The target is an alginate export domain-containing protein from Gammaproteobacteria.

Target sequence: MSAYGFINTALQAGFIFTHFENRHEIDIDLLYQPGQNNRPDSGRYDLSWQYRLLPDQRPDWGIVAETFAVMEFNGRWQQGKTVTQQITVGLQWIHPKLVIEGGIVQDINRNHDWSYLLSTRFHF

Starting binder: VEVVFYPRVVDEEEVEAEEELEEEGALAFLSRLRRYLLRELAAAARGGPPPRKYLDFFLLIKV

Backbone model:
Amino acid sequence: MSAYGFINTALQAGFIFTHFENRHEIDIDLLYQPGQNNRPDSGRYDLSWQYRLLPDQRPDWGIVAETFAVMEFNGRWQQGKTVTQQITVGLQWIHPKLVIEGGIVQDINRNHDWSYLLSTRFHF
Amino acid sequence: VEVVFYPRVVDEEEVEAEEELEEEGALAFLSRLRRYLLRELAAAARGGPPPRKYLDFFLLIKV
């Protein structure tokens, strides 16, 4: 750990709150990045709600894929700039090795644009 | 109920790349990354395996 490493790095601090209840999962994610060099202070938030659609009953053993409905509010704040806010609604298919997500993203406080989202994640 | 505090040290080039993705509408994608890491960390705290390596693919189509 050298003094030069600190000069070229950014510090972030974040807080994630997760609550599980039956088929529901609620996540709140907060992130703050204090300004450094020529960057202003910034932060973001994510409020996520997920509901397990399938399976109806989780098995006691074995690997099972699960399907969730998702609704999120996502936002980014930067000092001196307009706040960016989006709403995402979609579906996730989650297997231990592979996650597939698709949905609609709506900008709500800028251009009011909307987008289709498709993403995948592979774990190994 | 789980609560995680995570300090992070990142390179400034990585921060710029994340900011560009956020402006292109990838906010939901980044939130998913944090949630999956949190879930793996919680599982590790309960005796599960350490966080896994991963590869992501992302497609956003503006209308």

All structures here are computed, and every verdict on binding comes from a predicted interface score, not a measurement.

## Design 1

E18Q+V63Q changes the binder's first helix, where E18 grazes target Q12, and its tail, where V63 lies against target W114 and Y116. Predicted binding is improved, making this the working design. Q18 hydrogen-bonds to Q12 while Q63 keeps the valine's contacts, so the new bond may explain the gain.

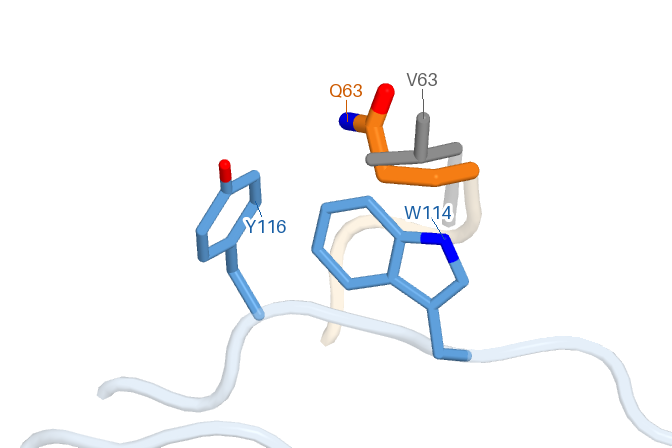
V63Q beside target W114 and Y116, with the old side chain gray, the new one orange and target residues blue. Only one of the repeated predictions is pictured each time, with dashes for its possible hydrogen bonds; the text goes by what most predictions agree on, which may be fewer bonds.

## Design 2

F5P+L27F+Y36W alters first-strand F5, which touches target F15, and two second-helix residues: L27, nestled against target R44, N74, G75, R76 and Q86, and Y36, against target V99 and R121. Predicted affinity is far lower. No reliable bound arrangement emerges; proline may disturb the strand, or the larger rings may fit poorly.

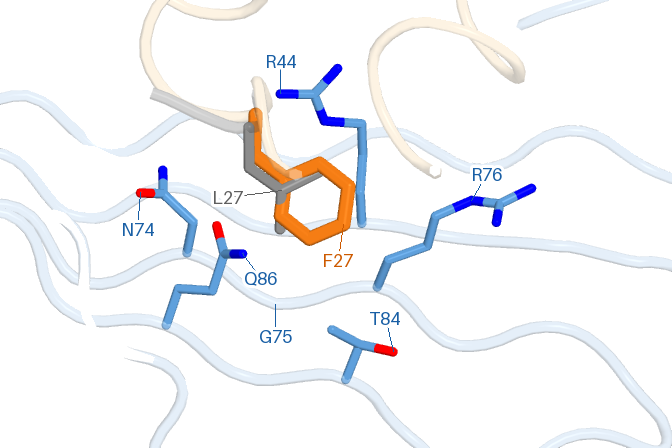
L27F among target R44, N74, R76 and Q86.

## Design 3

F5P+V15A+R39K pairs the proline with two helix mutations. Binder V15 touches target R39, while the binder's own R39 bonds to target T18, E25 and D27. Predicted binding is reduced. P5 still touches F15 and K39 keeps the salt bridges, but the T18 hydrogen bond disappears and A15 hardly reaches the target. Either loss could contribute.

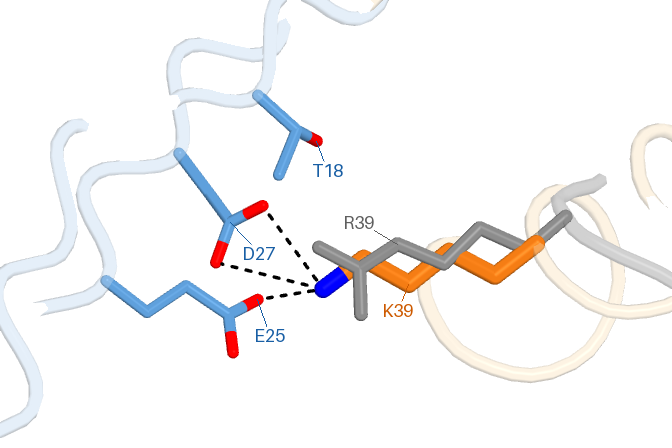
R39K near target T18, E25 and D27.

## Design 4

Y6F+L27F enlarges binder L27 and removes the hydroxyl from Y6, whose backbone pairs with target G14. The design is far inferior by the score. Its placement is too uncertain for contacts to explain why.

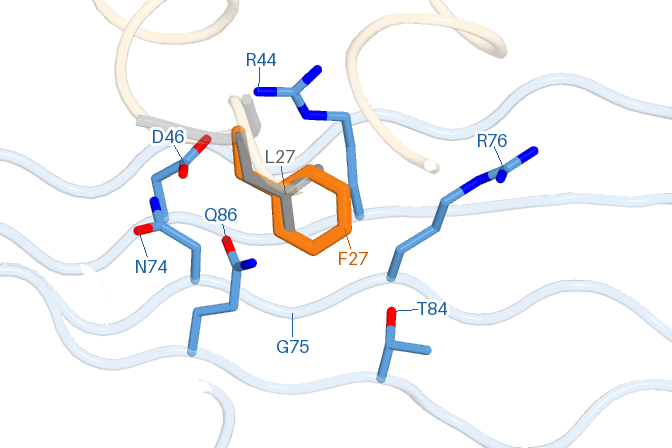
L27F beside target R44, D46, N74 and R76.

## Design 5

E2D+E19P+F57M changes binder strand residues E2 and F57, backbone partners of target T18 and T120, and helical E19, which forms a salt bridge with target R39. This is predicted to diminish binding sharply. No dependable complex is modelled. Proline cannot make that bridge and tends to break helices, making it one suspect.

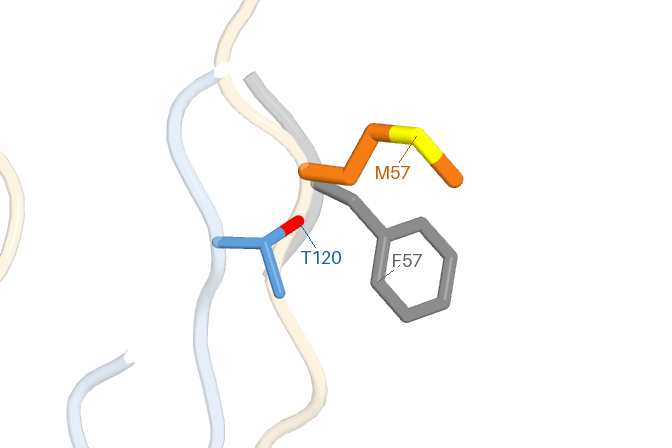
F57M beside target T120.

## Design 6

D11S+F29H+L33N replaces binder residues with only glancing contacts: loop D11 with target N8 and T9, and second-helix F29 and L33 with target S119 and R121. Predicted affinity is higher, and this becomes the working design. S11 remains peripheral, but H29 hydrogen-bonds to S119 and N33 to R121. Polar side chains probably suit these polar partners better than hydrophobic ones.

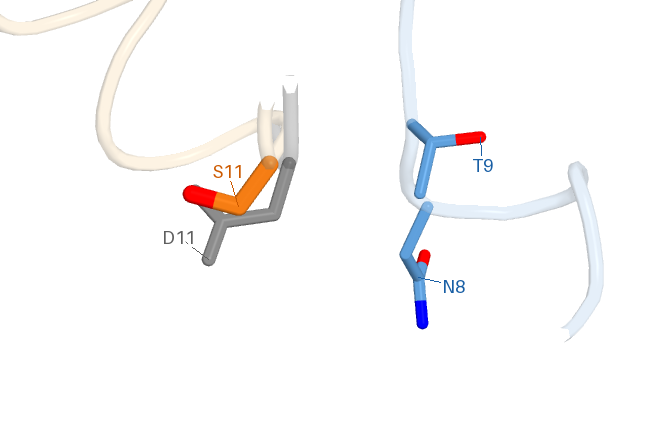
D11S near target N8 and T9.

## Design 7

V4I+R34L changes binder V4, backbone-paired with target I16, and second-helix R34, which bridges to target D29 and D46 but sits near the positive target R44. The pair is predicted to boost binding and joins the working design. I4 keeps the pairing, L34 rests on target L31, and binder R35 picks up D29. Hydrophobic contact and relief from repulsion plausibly outweigh the lost bridges, though I4 may also help.

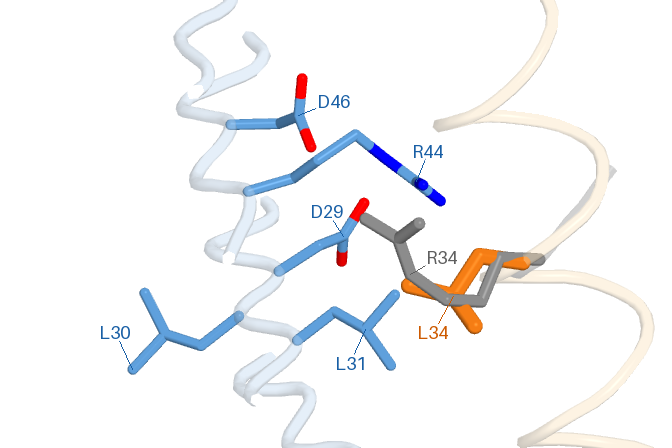
R34L among target D29, L31, R44 and D46.

## Design 8

Y6F+L27F returns on the updated binder, where Y6 pairs with target G14 and L27 touches target N74, G75, R76 and Q86. Predicted binding is reduced. F6 keeps the pairing, while F27 loses G75 and reaches R44 and T84. The ring may sit less well than leucine in the space over glycine.

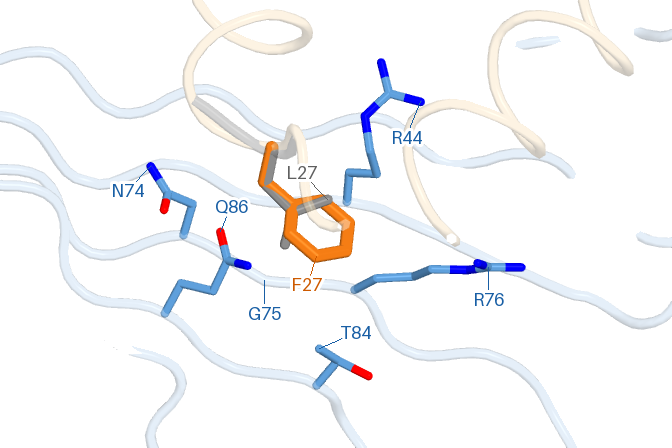
F27 replacing L27 near target G75, R44 and T84.

## Design 9

Y6F+L27F+Y36W repeats that pair and enlarges binder Y36, which lies on target V99, R121 and H123. Predicted affinity is much lower than the working design's. W36 touches the same residues, so its contacts offer no explanation, but the steeper drop than in design 8 points to the tryptophan.

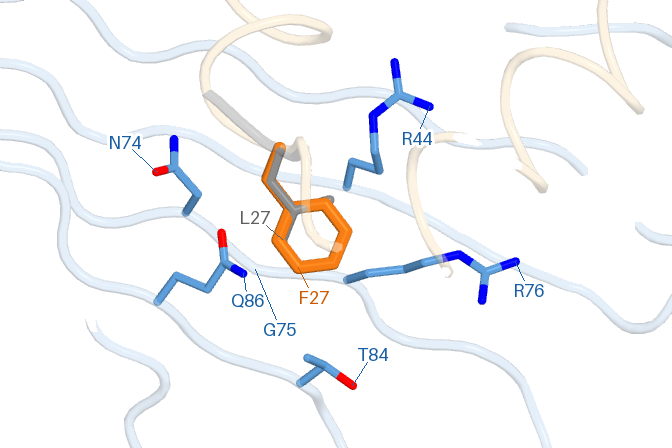
L27F with target N74, R76, T84 and Q86.

## Design 10

L27F+R52P combines the phenylalanine with a mutation at binder loop residue R52, which hydrogen-bonds to target H123 and the backbone of P96. By the score, it is far inferior. P52 merely brushes target F124, and F27 again misses G75. Losing the arginine's anchoring bonds probably contributes.

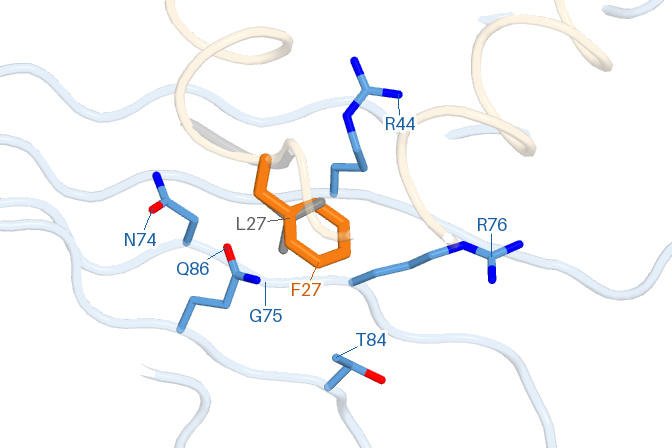
L27F near target R44, G75 and Q86.

## Design 11

V15A+F58A trims binder V15, which rests on target Q33 and R39, and second-strand F58, which skims target L118 and S119. Predicted affinity is lower. Both alanines make only faint contact. Alanine seems too short to replace valine, though a cost from F58A cannot be excluded.

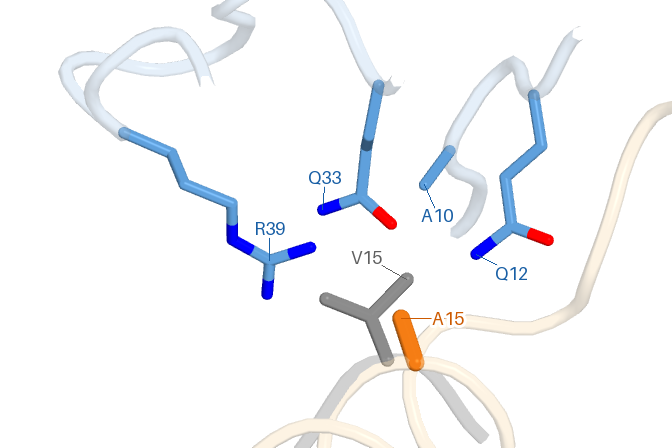
V15A near target A10, Q12, Q33 and R39.

## Design 12

E2Y+R52S+F57S alters binder E2, paired with target T18; R52, bonded to target P96 and H123; and F57, which pairs with target T120 and leans on F122. Predicted binding is greatly reduced. The model cannot place the binder reliably, perhaps because serine replaces neither arginine's reach nor phenylalanine's hydrophobic surface.

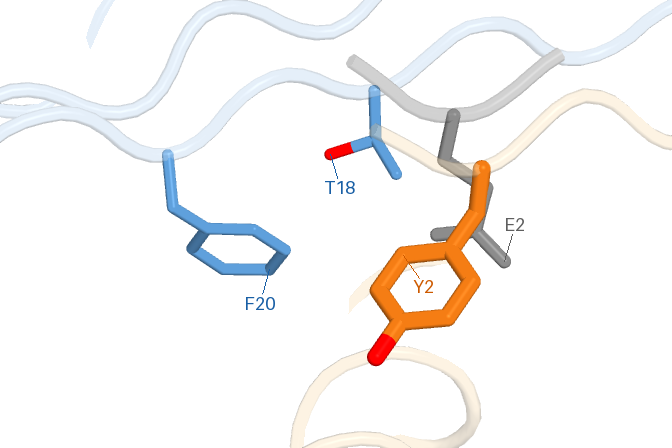
E2Y beside target T18 and F20.

## Design 13

R32K+N33V changes neighbors on the binder's second helix. R32 touches target V99 and bonds to E101 and S119, while N33 bonds to target R121. This is predicted to diminish binding severely. K32 keeps only the E101 salt bridge, V33 cannot bond to R121, and binder H29 loses its S119 bond. The polar network appears to matter beyond charge alone.

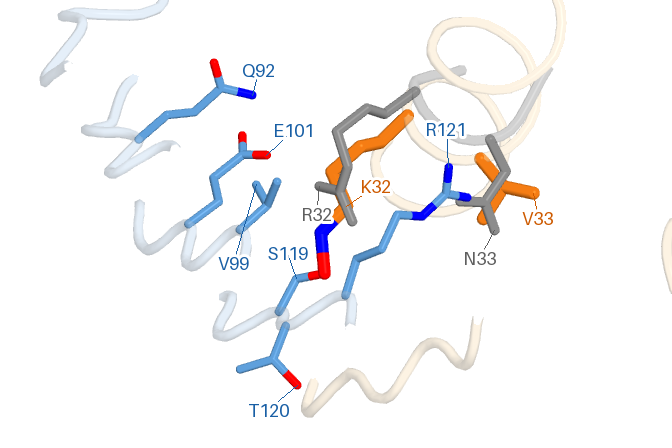
R32K+N33V near target V99, E101, S119 and R121.

## Design 14

L27F+D56S revisits binder L27, beside target G75, and changes second-strand D56, which grazes target T120 and R121. Predicted affinity is far lower. S56 touches R121, F27 trades G75 for T84, and binder R32 loses its V99 contact and S119 bond. Poor fit at position 27 may again contribute, as may removing an acid near R121.

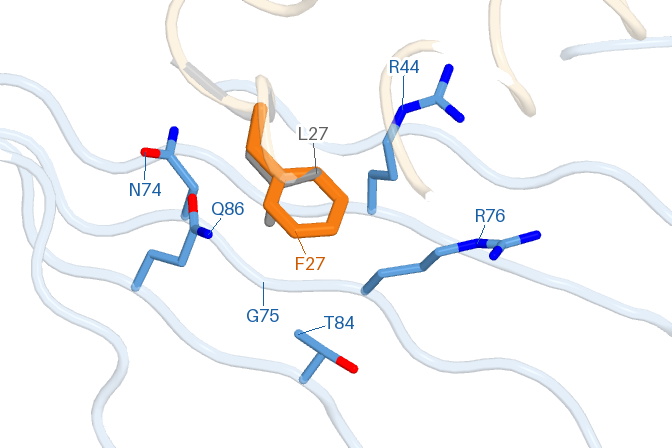
L27F beside target G75, R76 and T84.

## Design 15

V15A+Y36W shrinks binder V15, against target Q33 and R39, and enlarges Y36, against target V99, R121 and H123. The result is much inferior by the score. A15 loosens its contacts, while W36 additionally reaches target I94. Together with design 9, this suggests that extra bulk at position 36 is unhelpful.

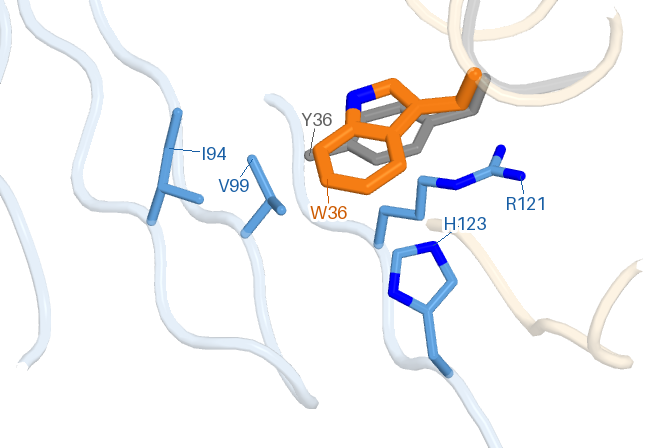
Y36W among target I94, V99, R121 and H123.

## Design 16

L30V+R39K changes the binder's second helix at L30, which touches target R44, and R39, bonded to target T18, E25 and D27. Predicted binding is strongly reduced. Both replacements keep those contacts, and K39 adds target I16, so their contacts do not explain the drop. Valine's weaker preference for helices is one possibility.

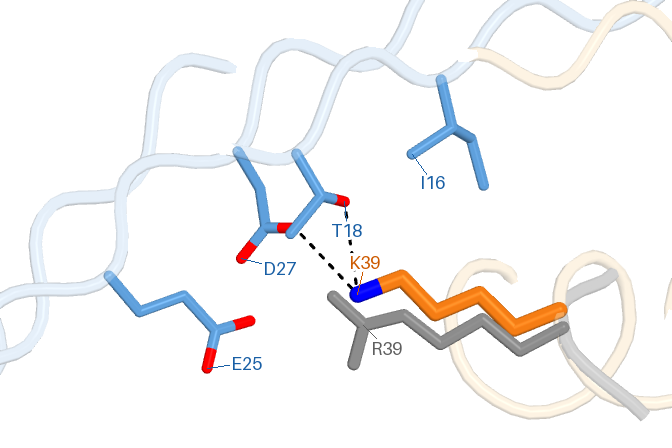
R39K with target I16, T18, E25 and D27.

## What the predictions favor

Design 7 is the best overall, with predicted binding greatly improved over the start and a confidently modelled interface. It carries V4I+D11S+E18Q+F29H+L33N+R34L+V63Q.

Final binder: VEVIFYPRVVSEEEVEAQEELEEEGALAHLSRNLRYLLRELAAAARGGPPPRKYLDFFLLIKQ

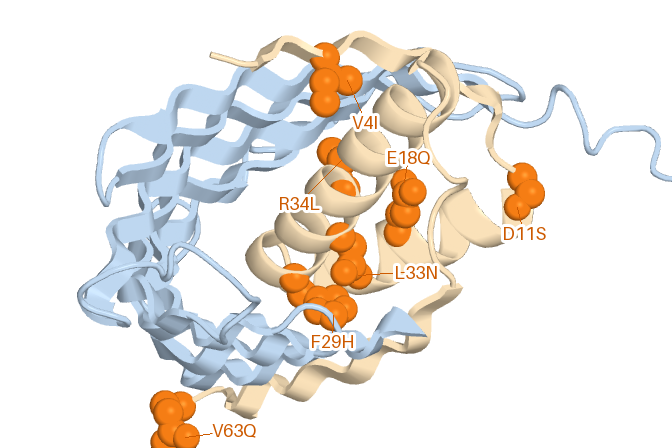
The final complex, with the target pale blue, the binder pale orange and mutated side chains as orange spheres.

The predictions favor two binder strands, at positions 2–10 and 53–63, pairing backbone to backbone with target A10–T18 and W114–F124, while the second helix supplies a dense set of side-chain contacts.

On that helix, they favor polar H29, R32 and N33 facing target S119, E101 and R121, and arginines at 35 and 39 facing the target's acidic E25, D27 and D29. Leucine suits position 27, over target G75, and position 34, beside target L31; tyrosine suits position 36. Elsewhere, binder V15 supplies hydrophobic contact, Q18 bonds to target Q12, and R52 anchors to target P96 and H123.

Mutations always come in groups, so individual assignments remain inferences. The predictions argue against larger rings at 27 or 36, lysine at 32 or 39, alanine at 15, loss of R52, and proline within strands or helices.